# Mutating an antibody against a PilZ domain-containing protein

The target was a PilZ domain-containing protein from Pontibacillus.

Target sequence: MYYKRNEPFRYTFGTPISGVIQKAESEKEPHTYEAKILDLSQHGAKIEVVHTEKWDSDTPVLIQFTLLEEEFVANGIVKWHKLLGSTHLYGLDLETSEEWRKSLINTLKQVARNNL

Starting antibody Fv, numbered sequentially along each chain: VH: EVQLVESGPALVKPTQTLTLTCSFSGFSLSDSMDAISWIRQPPGKALEWLALILVYKKYSYITYSSSLKTRLTISKDTSKSQVVLTMTNMDPVDTATYYCARNRLSSGRSGYGIDLWGRGTLVTVSS VL: QPVLTQPPSASGTPGQRVTISCSGSSSIFSKYGVSWYQQVPGTAPKLLIYGSTKRASGVPDRFSGSKSATSASLAISGLQSEDEADYYCAAGTVSGFLAVVFGGGTKLTVL

Here is the predicted structure of the unmutated complex.
């Protein structure tokens, strides 16, 4: 383990990863936002979104991003929010499968080895 | 075992609303990254994706084709393991085979893979 | 709005290598994997390739996929008569989360 032993590790990107996020909606198509992913772990993400609304805690979301040509999609919920100027910062809890988590960790290990 | 079956009318008159049901078995939508899509194909023509529903707990994530979204509604009936598509104001150009299919969104090397297809149901729109 | 463009037809003789292209925007191909489907006339489509390069279960290794910034390719090596079918690419789009768009399809004829 290149980051932390015996702990779920959280990887902080030097340059944020671009992704997309949307809020769950009943009976209508939700709006899709561009997100900047600041850090990731097996069960969480910290993201920035520029949008006109504010998502409160427990807002259900769906996030998608690509890392080293690997595509990741996860359900999640907003755990906390901060407003930084015009940018919304969200902490997300992600609901992920074991296979998704293994792929993420393997991909993040490659990111760390390739540290560009 | 894992199966999708489309049902609905074979014939619809212009202006009527089409209702199609996808009955699925062998998997659950509520706790998976699997979703149900509807795709259609006019005779001799290309595939056209219509809509997708992903169910997570009490929430749904729904997306419609941008060109048809004002005519489409997708919903779930969790008690019957069914997904329902309605399409309003049918026209003869909407004559097509309609498929329900499973989108596989899980695992770290996934793209949008539609890995399980129903046999399709032909809907003819004619006066 | 997003369009995936495929040639309407392709052909080859048994044993040849054939490629089928799928052109799209960099905003799609930088964010989304490409999938490929085979459809024998009168049947439902069958997934061949997902994630741009991964073969679905049971698909022979003579089928392969690749992707660049604005295009994707399906390659079929060792062409066989049973490969005669329609082939579709598909990808996600920025117009909606999990939205899918199909290419126009390519009819492959084995001569």
């Amino acid at each position: 383990m290149y980051y932390k032993r015996n702990e779920p590790f959280r990887y902080t990107f030097g340059t944020p990863i671009s992704g997309v996020i949307q809020k769950a909606e009943s009976e209508k198509e939700p709006h899709t936002y561009e997100a900047k992913i600041l850090d990731l772990s097996q069960h969480g993400a910290k993201i920035e979104v520029v949008h006109t609304e504010k998502w409160d805690s427990d807002t259900p979301v769906l996030i998608q991003f690509t890392l080293l040509e690997e595509e990741f999609v996860a359900n999640g919920i907003v755990k906390w929010h901060k407003l930084l100027g015009s940018t919304h910062l969200y902490g997300l809890d992600l609901e992920t499968s074991e296979e998704w988590r293994k792929s993420l960790i393997n991909t993040l290990k490659q990111v760390a080895r390739n540290n560009l | 075992e894992v199966q999708l079956v489309e049902s609905g009318p074979a014939l619809v008159k212009p202006t009527q609303t089409l209702t199609l049901t996808c009955s699925f078995s062998g998997f659950s939508l509520s706790d998976s990254m699997d979703a149900i899509s509807w795709i259609r194909q006019p005779p001799g023509k290309a595939l056209e994706w219509l809509a997708l529903i992903l169910v997570y707990k009490k929430y749904s994530y729904i997306t419609y084709s941008s060109s048809l979204k004002t005519r489409l509604t997708i919903s779930k009936d969790t008690s019957k393991s069914q997904v329902v598509l309605t399409m309003t104001n049918m026209d003869p150009v909407d004559t097509a085979t309609y498929y329900c299919a499973r989108n596989r969104l899980s695992s770290g090397r996934s793209g949008y893979g539609i890995d399980l297809w129903g046999r399709g149901t032909l809907v003819t729109v004619s006066s | 709005q997003p369009v995936l463009t495929q040639p309407p037809s392709a052909s080859g003789t048994p044993g040849q290598r054939v490629t089928i292209s799928c052109s799209g925007s960099s905003s799609i191909f930088s964010k989304y994997g490409v999938s490929w489907y085979q459809q024998v006339p009168g049947t439902a489509p069958k997934l061949l390739i997902y994630g741009s390069t991964k073969r679905a279960s049971g698909v022979p290794d003579r089928f392969s996929g690749s992707k660049s910034a604005t295009s994707a390719s399906l390659a079929i090596s060792g062409l066989q008569s049973e490969d005669e079918a329609d082939y579709y690419c598909a990808a996600g789009t920025v117009s909606g989360f999990l939205a899918v768009v199909f290419g126009g399809g390519t009819k492959l004829t084995v001569l």

Every structure and outcome here is a computed prediction, with no affinity measurement behind it.

## 1. Heavy S107Y

Heavy S107Y, in CDR-H3, was strongly disfavored by the calculation relative to the starting design. The serine had grazed target Glu99 and Trp100, at the edge of a helix, whereas the tyrosine variant could not be placed reliably on the target. A large aromatic ring may not fit where that small side chain sat. The mutation was dropped.

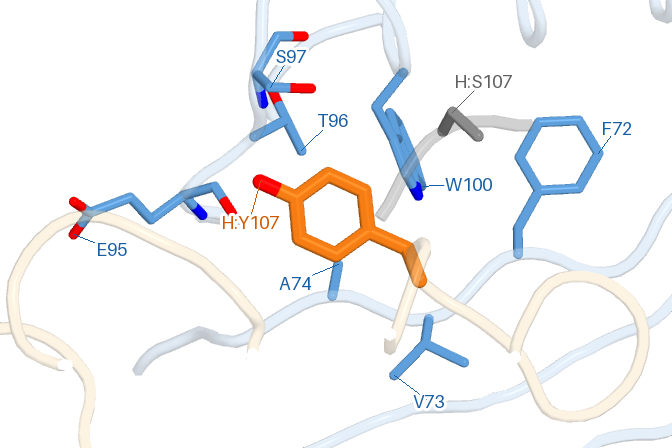
Heavy S107Y overlaid on the earlier pose near target Phe72, Val73 and Trp100, with the old side chain gray, the new one orange and target residues blue. In every panel, a dashed line is a polar contact in that particular model; the text follows the consensus of the predictions, so the two can differ.

## 2. Heavy G108P

The calculation neither favored nor disfavored heavy G108P, one position along the loop. Glycine had brushed target Trp100 and Ser103. Proline rested more fully against Ser103, but light Tyr32 lost its packing against target Gln64. The gain and loss may have offset each other, and the starting design remained the best so far.

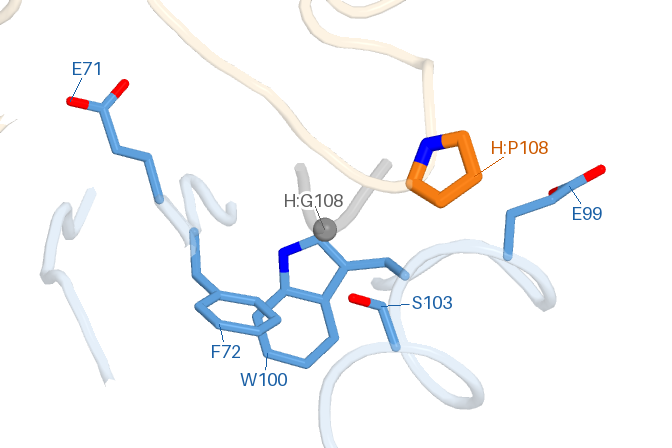
Heavy G108P beside target Glu99, Trp100 and Ser103.

## 3. Light F97L

Light F97L, in CDR-L3, was favored, and the variant became the best design so far. Phenylalanine had covered target Val20, Gln22, Leu62, Ile63 and Gln64, with a backbone hydrogen bond to target Thr32. Leucine gave up Ile63 and that bond while keeping the rest. The contacts alone did not explain the gain, though a smaller hydrophobic side chain may sit more comfortably against these strands.

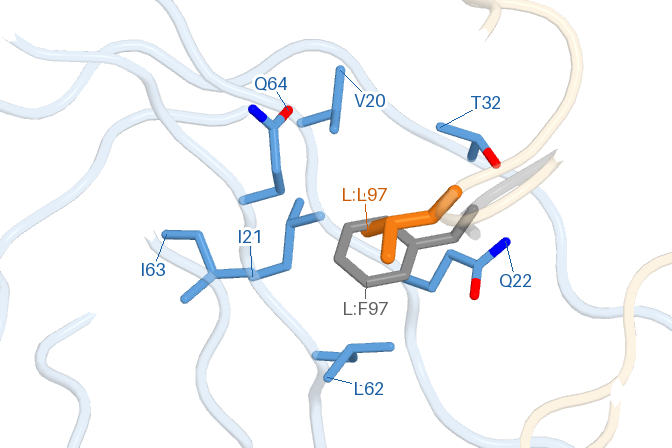
Light F97L among target Val20, Gln22, Leu62 and Gln64.

## 4. Heavy R109K and light G51D

Combining heavy R109K with light G51D was heavily disfavored, and neither was kept. Heavy Arg109, in CDR-H3, had only just reached target Glu71, while light Gly51, in CDR-L2, had no consistent contact. The variant had no dependable binding geometry. Lysine keeps arginine's charge but loses its broad hydrogen-bonding group, and aspartate adds charge while restricting the backbone, so either mutation could have been responsible.

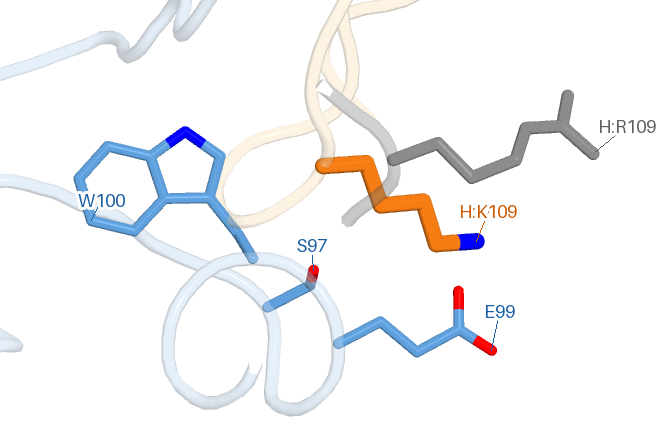
Heavy R109K superimposed on the earlier pose, with target Ser97, Glu99 and Trp100.

## 5. Heavy G108L and light L97F

The calculation strongly disfavored heavy G108L paired with light L97F, so both were discarded. Heavy Gly108 had skimmed target Trp100 and Ser103, and light Leu97 had lain against target Val20, Gln22, Leu62 and Gln64. After the changes, the antibody's placement was uncertain. Since the starting design had accommodated light Phe97, crowding by heavy Leu108 was a plausible cause, although that mutation was not tried alone.

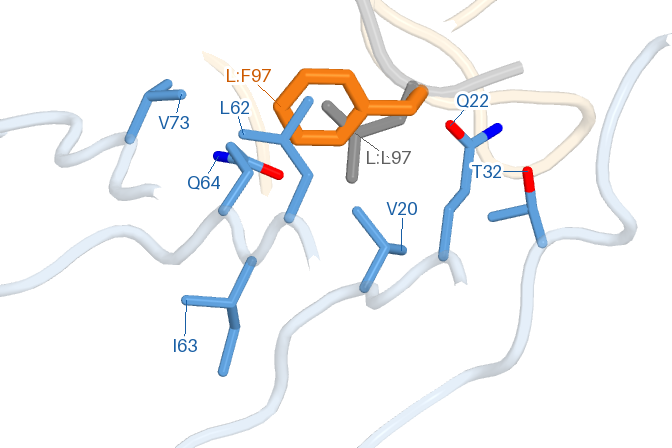
Light L97F with target Val20, Gln22, Leu62 and Gln64.

## 6. Heavy Y59K

In CDR-H2, heavy Y59K was disfavored by a wide margin. Tyrosine had rested on target Ala24 and Pro60, small nonpolar residues that suit the face of a ring. Lysine, flexible and charged at its tip, was probably a poor substitute for that flat surface. No convincing complex emerged, and the tyrosine stayed.

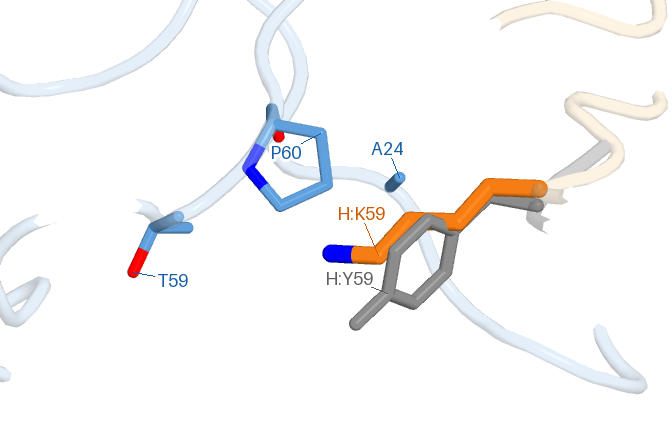
Heavy Y59K laid over the earlier pose beside target Ala24, Thr59 and Pro60.

## 7. Heavy Y59R

Heavy Y59R was also strongly disfavored and set aside. The tyrosine's fit against target Ala24 and Pro60 again gave way to an unreliable model. Arginine has a flat end group, but that did not suffice. Together, the two substitutions suggested that this patch prefers a neutral ring to a long, positive side chain.

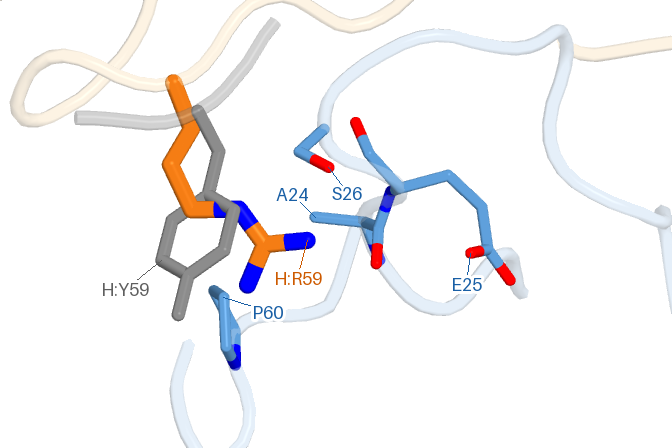
Heavy Y59R overlaid on the earlier pose near target Ala24, Glu25 and Pro60.

## 8. Heavy L54I and heavy Y61K

The CDR-H2 pair heavy L54I and Y61K was sharply disfavored and went no further. Heavy Leu54 had leaned on target Leu62. Heavy Tyr61 had spanned target Gln22, Ala24, Val61 and Leu62, hydrogen bonding to the backbone of the last two. The variant's own contacts could not be assigned with confidence. Losing both ring and hydroxyl seemed the likelier problem, but isoleucine's different branching could have contributed.

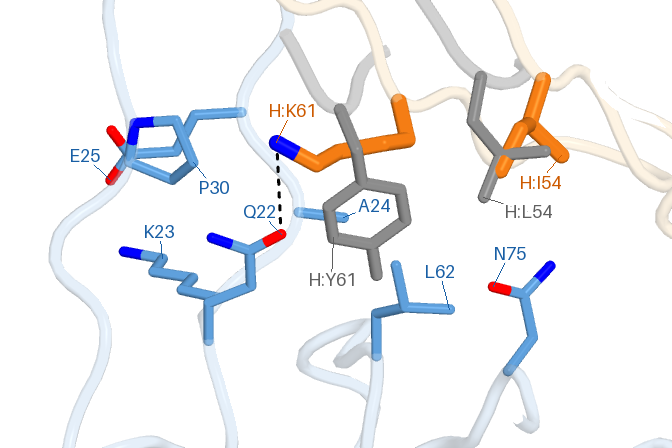
Heavy Y61K and L54I with target Gln22, Ala24 and Leu62.

## 9. Heavy L105F

The calculation was essentially indifferent to heavy L105F, in CDR-H3. Leucine had made glancing contact with target Val73, while phenylalanine packed against it, and heavy Tyr61 gained a hydrogen bond to target Asn75. The position evidently had room for a ring, but the extra contact brought no clear predicted benefit. Leucine was retained.

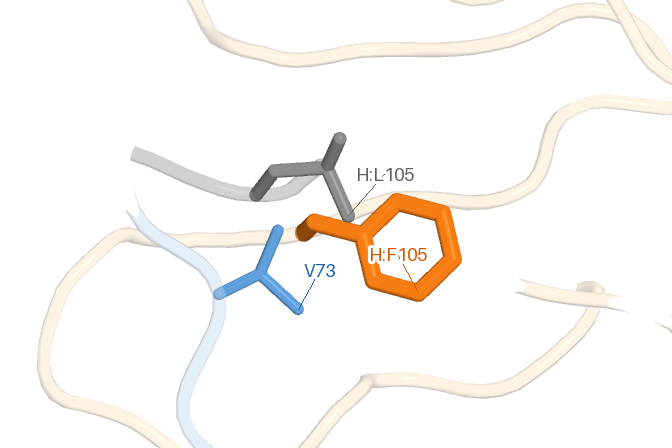
Heavy L105F next to target Val73.

## 10. Light L98Y

Light L98Y, in CDR-L3, was strongly disfavored and was not adopted. The leucine had made a hydrophobic contact with target Leu62, whereas tyrosine left the complex poorly defined. Heavy Leu54, heavy Tyr61 and light Leu97 also converged on that target residue, so there may have been little room for a longer, rigid side chain.

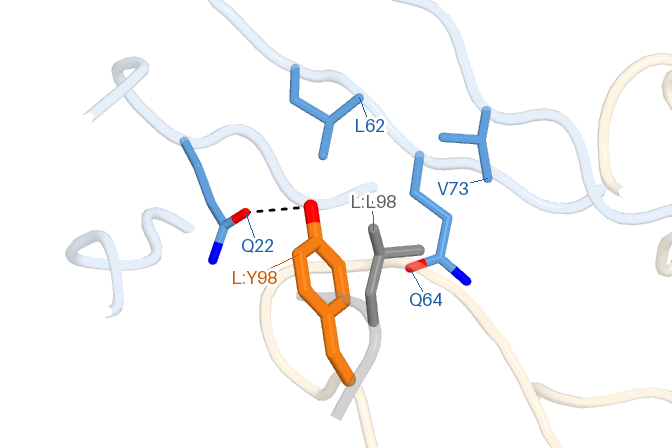
Light L98Y near target Gln22, Leu62, Gln64 and Val73.

## 11. Light K31H

Light K31H, in CDR-L1, came out about level with the best design so far and was not kept. Histidine preserved the hydrogen bond to target Thr66, which came from the antibody backbone, and added packing against target Ser18. Elsewhere, light Val94 met target Val20, light Leu98 met target Gln64, and heavy Tyr61 hydrogen bonded to target Asn75. Heavy Tyr56 lost its packing against target Glu95, possibly offsetting those gains.

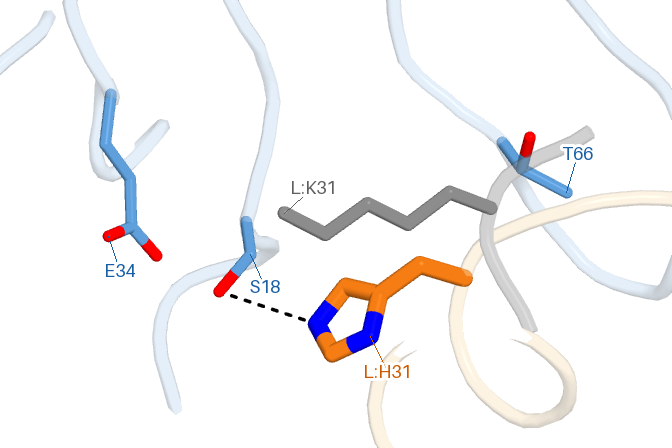
Light K31H with target Ser18, Glu34 and Thr66.

## 12. Heavy G108T and heavy G111L

Together, heavy G108T and G111L were neither favored nor disfavored, so both glycines stayed. Threonine exchanged glycine's faint contacts with target Trp100 and Ser103 for packing against Glu99 and Trp100. Heavy Leu111 just reached target Glu71, where glycine had no steady partner. Like the proline variant, this suggested that heavy position 108 could accept a compact side chain.

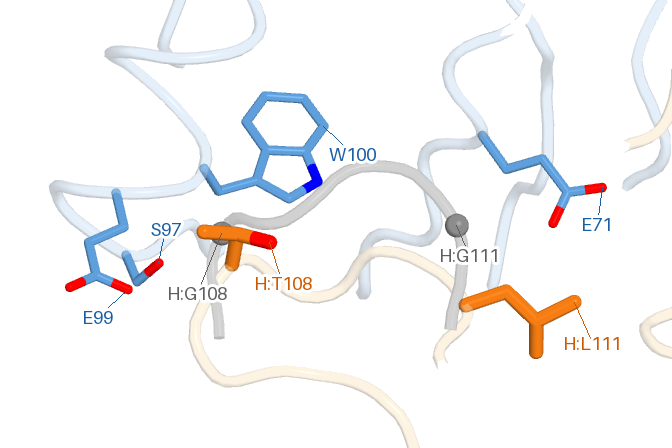
Heavy G108T and G111L beside target Glu71, Glu99 and Trp100.

## 13. Light V94P

The calculation favored light V94P, which joined F97L in the best design so far. Valine had made no regular contact, and proline only grazed target Val20. Other gains appeared in CDR-H3: the backbone of heavy Gly108 hydrogen bonded to target Trp100 and the backbone of target Val73, while heavy Arg109 settled against target Glu70. Proline may have acted indirectly, by constraining CDR-L3 and adjusting how the neighboring loops met the target.

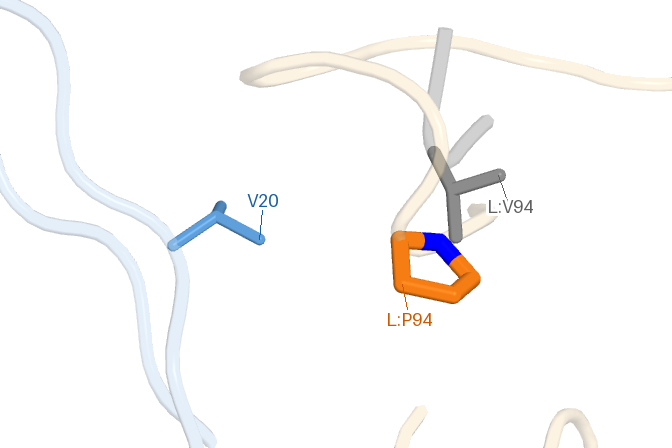
Light V94P next to target Val20.

## 14. Light Y32K

Light Y32K, in CDR-L1, was favored and carried forward. Tyrosine had loosely contacted target Val20, Gln64 and Glu71, and lysine brushed only the last two. Its positive charge may have suited the acidic stretch from target Glu69 to Glu71, though it formed no salt bridge in this model.

The antibody also shifted. Heavy Tyr56 met target Pro60, heavy Tyr61 hydrogen bonded to the backbone of target Leu62, and the backbone of heavy Tyr64 bonded to target Glu29. In exchange, heavy Lys57 lost its salt bridge to target Glu95, heavy Tyr61 left target Lys23, and heavy Ile62 lost its backbone bond to target Gln22.

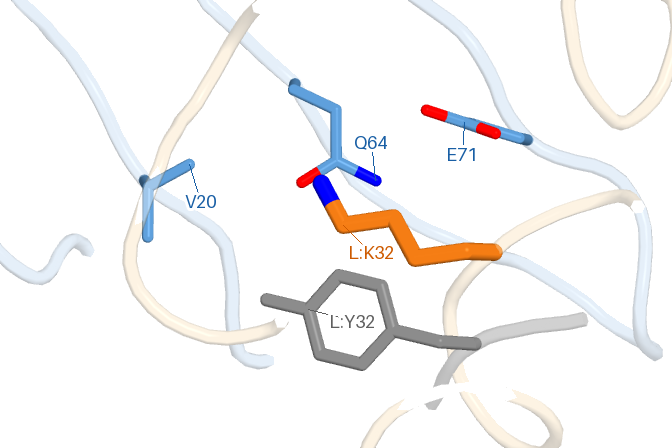
Light Y32K with target Val20, Gln64 and Glu71.

## 15. Light K31S

Light K31S made little difference to the calculation, leaving the best design so far unchanged. Serine kept the same backbone hydrogen bond to target Thr66 as lysine, and heavy Ser110 gained packing against target Glu71. As with histidine, the result suggested that the long, charged side chain was dispensable here.

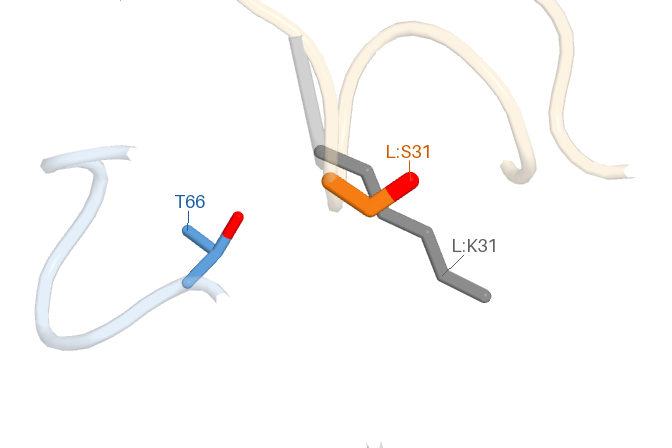
Light K31S beside target Thr66.

## 16. Light K31S and light T93D

Light K31S combined with light T93D was favored, and both were kept. Where light Lys31 had bonded to target Thr66, serine now packed against and hydrogen bonded to target Glu71. Light position 93, in CDR-L3, had no stable target contact before or after.

The antibody shifted again, restoring the heavy-chain contacts with target Glu95, Lys23 and Gln22 that were lost in variant 14. It gave up packing between heavy Tyr56 and target Pro60 and between heavy Ile62 and target Glu27, along with heavy Tyr61's hydrogen bond to target Leu62. Because K31S alone had been neutral, T93D appeared to make the difference, perhaps through loop shape and possibly only alongside the serine.

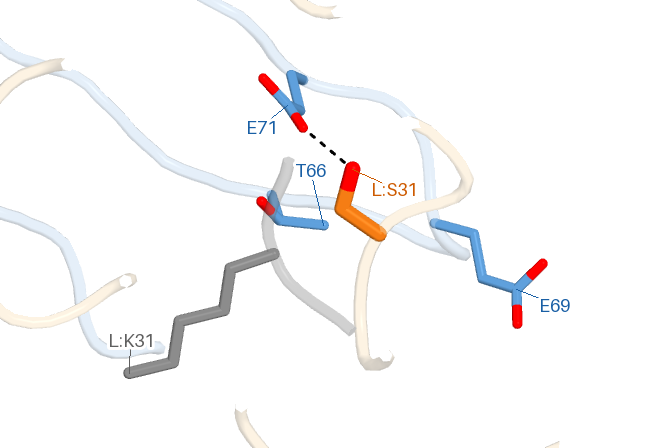
Light K31S near target Thr66, Glu69 and Glu71.

## The final design

Variant 16 was the overall best, strongly favored by the calculation over the start and with a confidently modelled interface. It carried light K31S, Y32K, T93D, V94P and F97L, with an unchanged heavy chain.

Final sequence: VH: EVQLVESGPALVKPTQTLTLTCSFSGFSLSDSMDAISWIRQPPGKALEWLALILVYKKYSYITYSSSLKTRLTISKDTSKSQVVLTMTNMDPVDTATYYCARNRLSSGRSGYGIDLWGRGTLVTVSS VL: QPVLTQPPSASGTPGQRVTISCSGSSSIFSSKGVSWYQQVPGTAPKLLIYGSTKRASGVPDRFSGSKSATSASLAISGLQSEDEADYYCAAGDPSGLLAVVFGGGTKLTVL

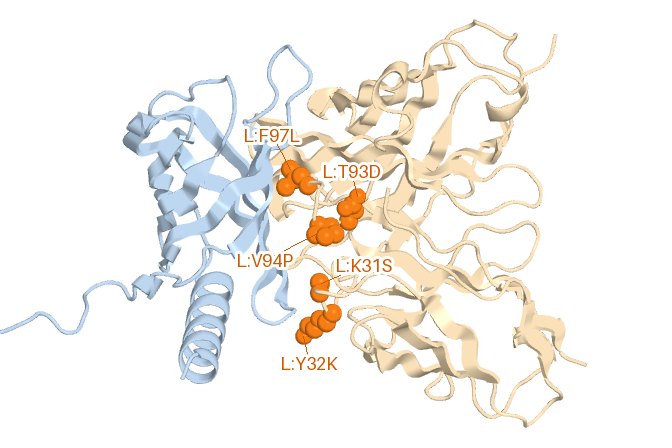
The whole final complex, with the target pale blue, the antibody pale orange and side chains that differ from the start as orange spheres.

## What this target wants from a binder

On the target's strands and adjoining loop, the predictions favored neutral side chains of well-matched size. Heavy Tyr59 and Tyr61 supplied rings around target Ala24, Pro60 and Leu62, while leucines at light 97 and 98 covered the patch around target Val20 and Gln64.

The target's acidic residues were matched by positive charges and hydrogen-bond donors. In the final model, heavy Arg109 and light Lys32 formed salt bridges with target Glu70, light Lys67 with target Glu69, and heavy Lys57 with target Glu95. Serines at light 31 and heavy 110 bonded to target Glu71.

Beside the target helix, the predictions supported keeping heavy 107 and 108 compact. In CDR-L3 they favored light Pro94 and, alongside light Ser31, light Asp93, probably for indirect effects on fit. They argued against positive residues at heavy 59 and tyrosine at heavy 107 or light 98. Lysine at heavy 61 or 109 and leucine at heavy 108 also warranted caution, though each appeared only in a disfavored pair.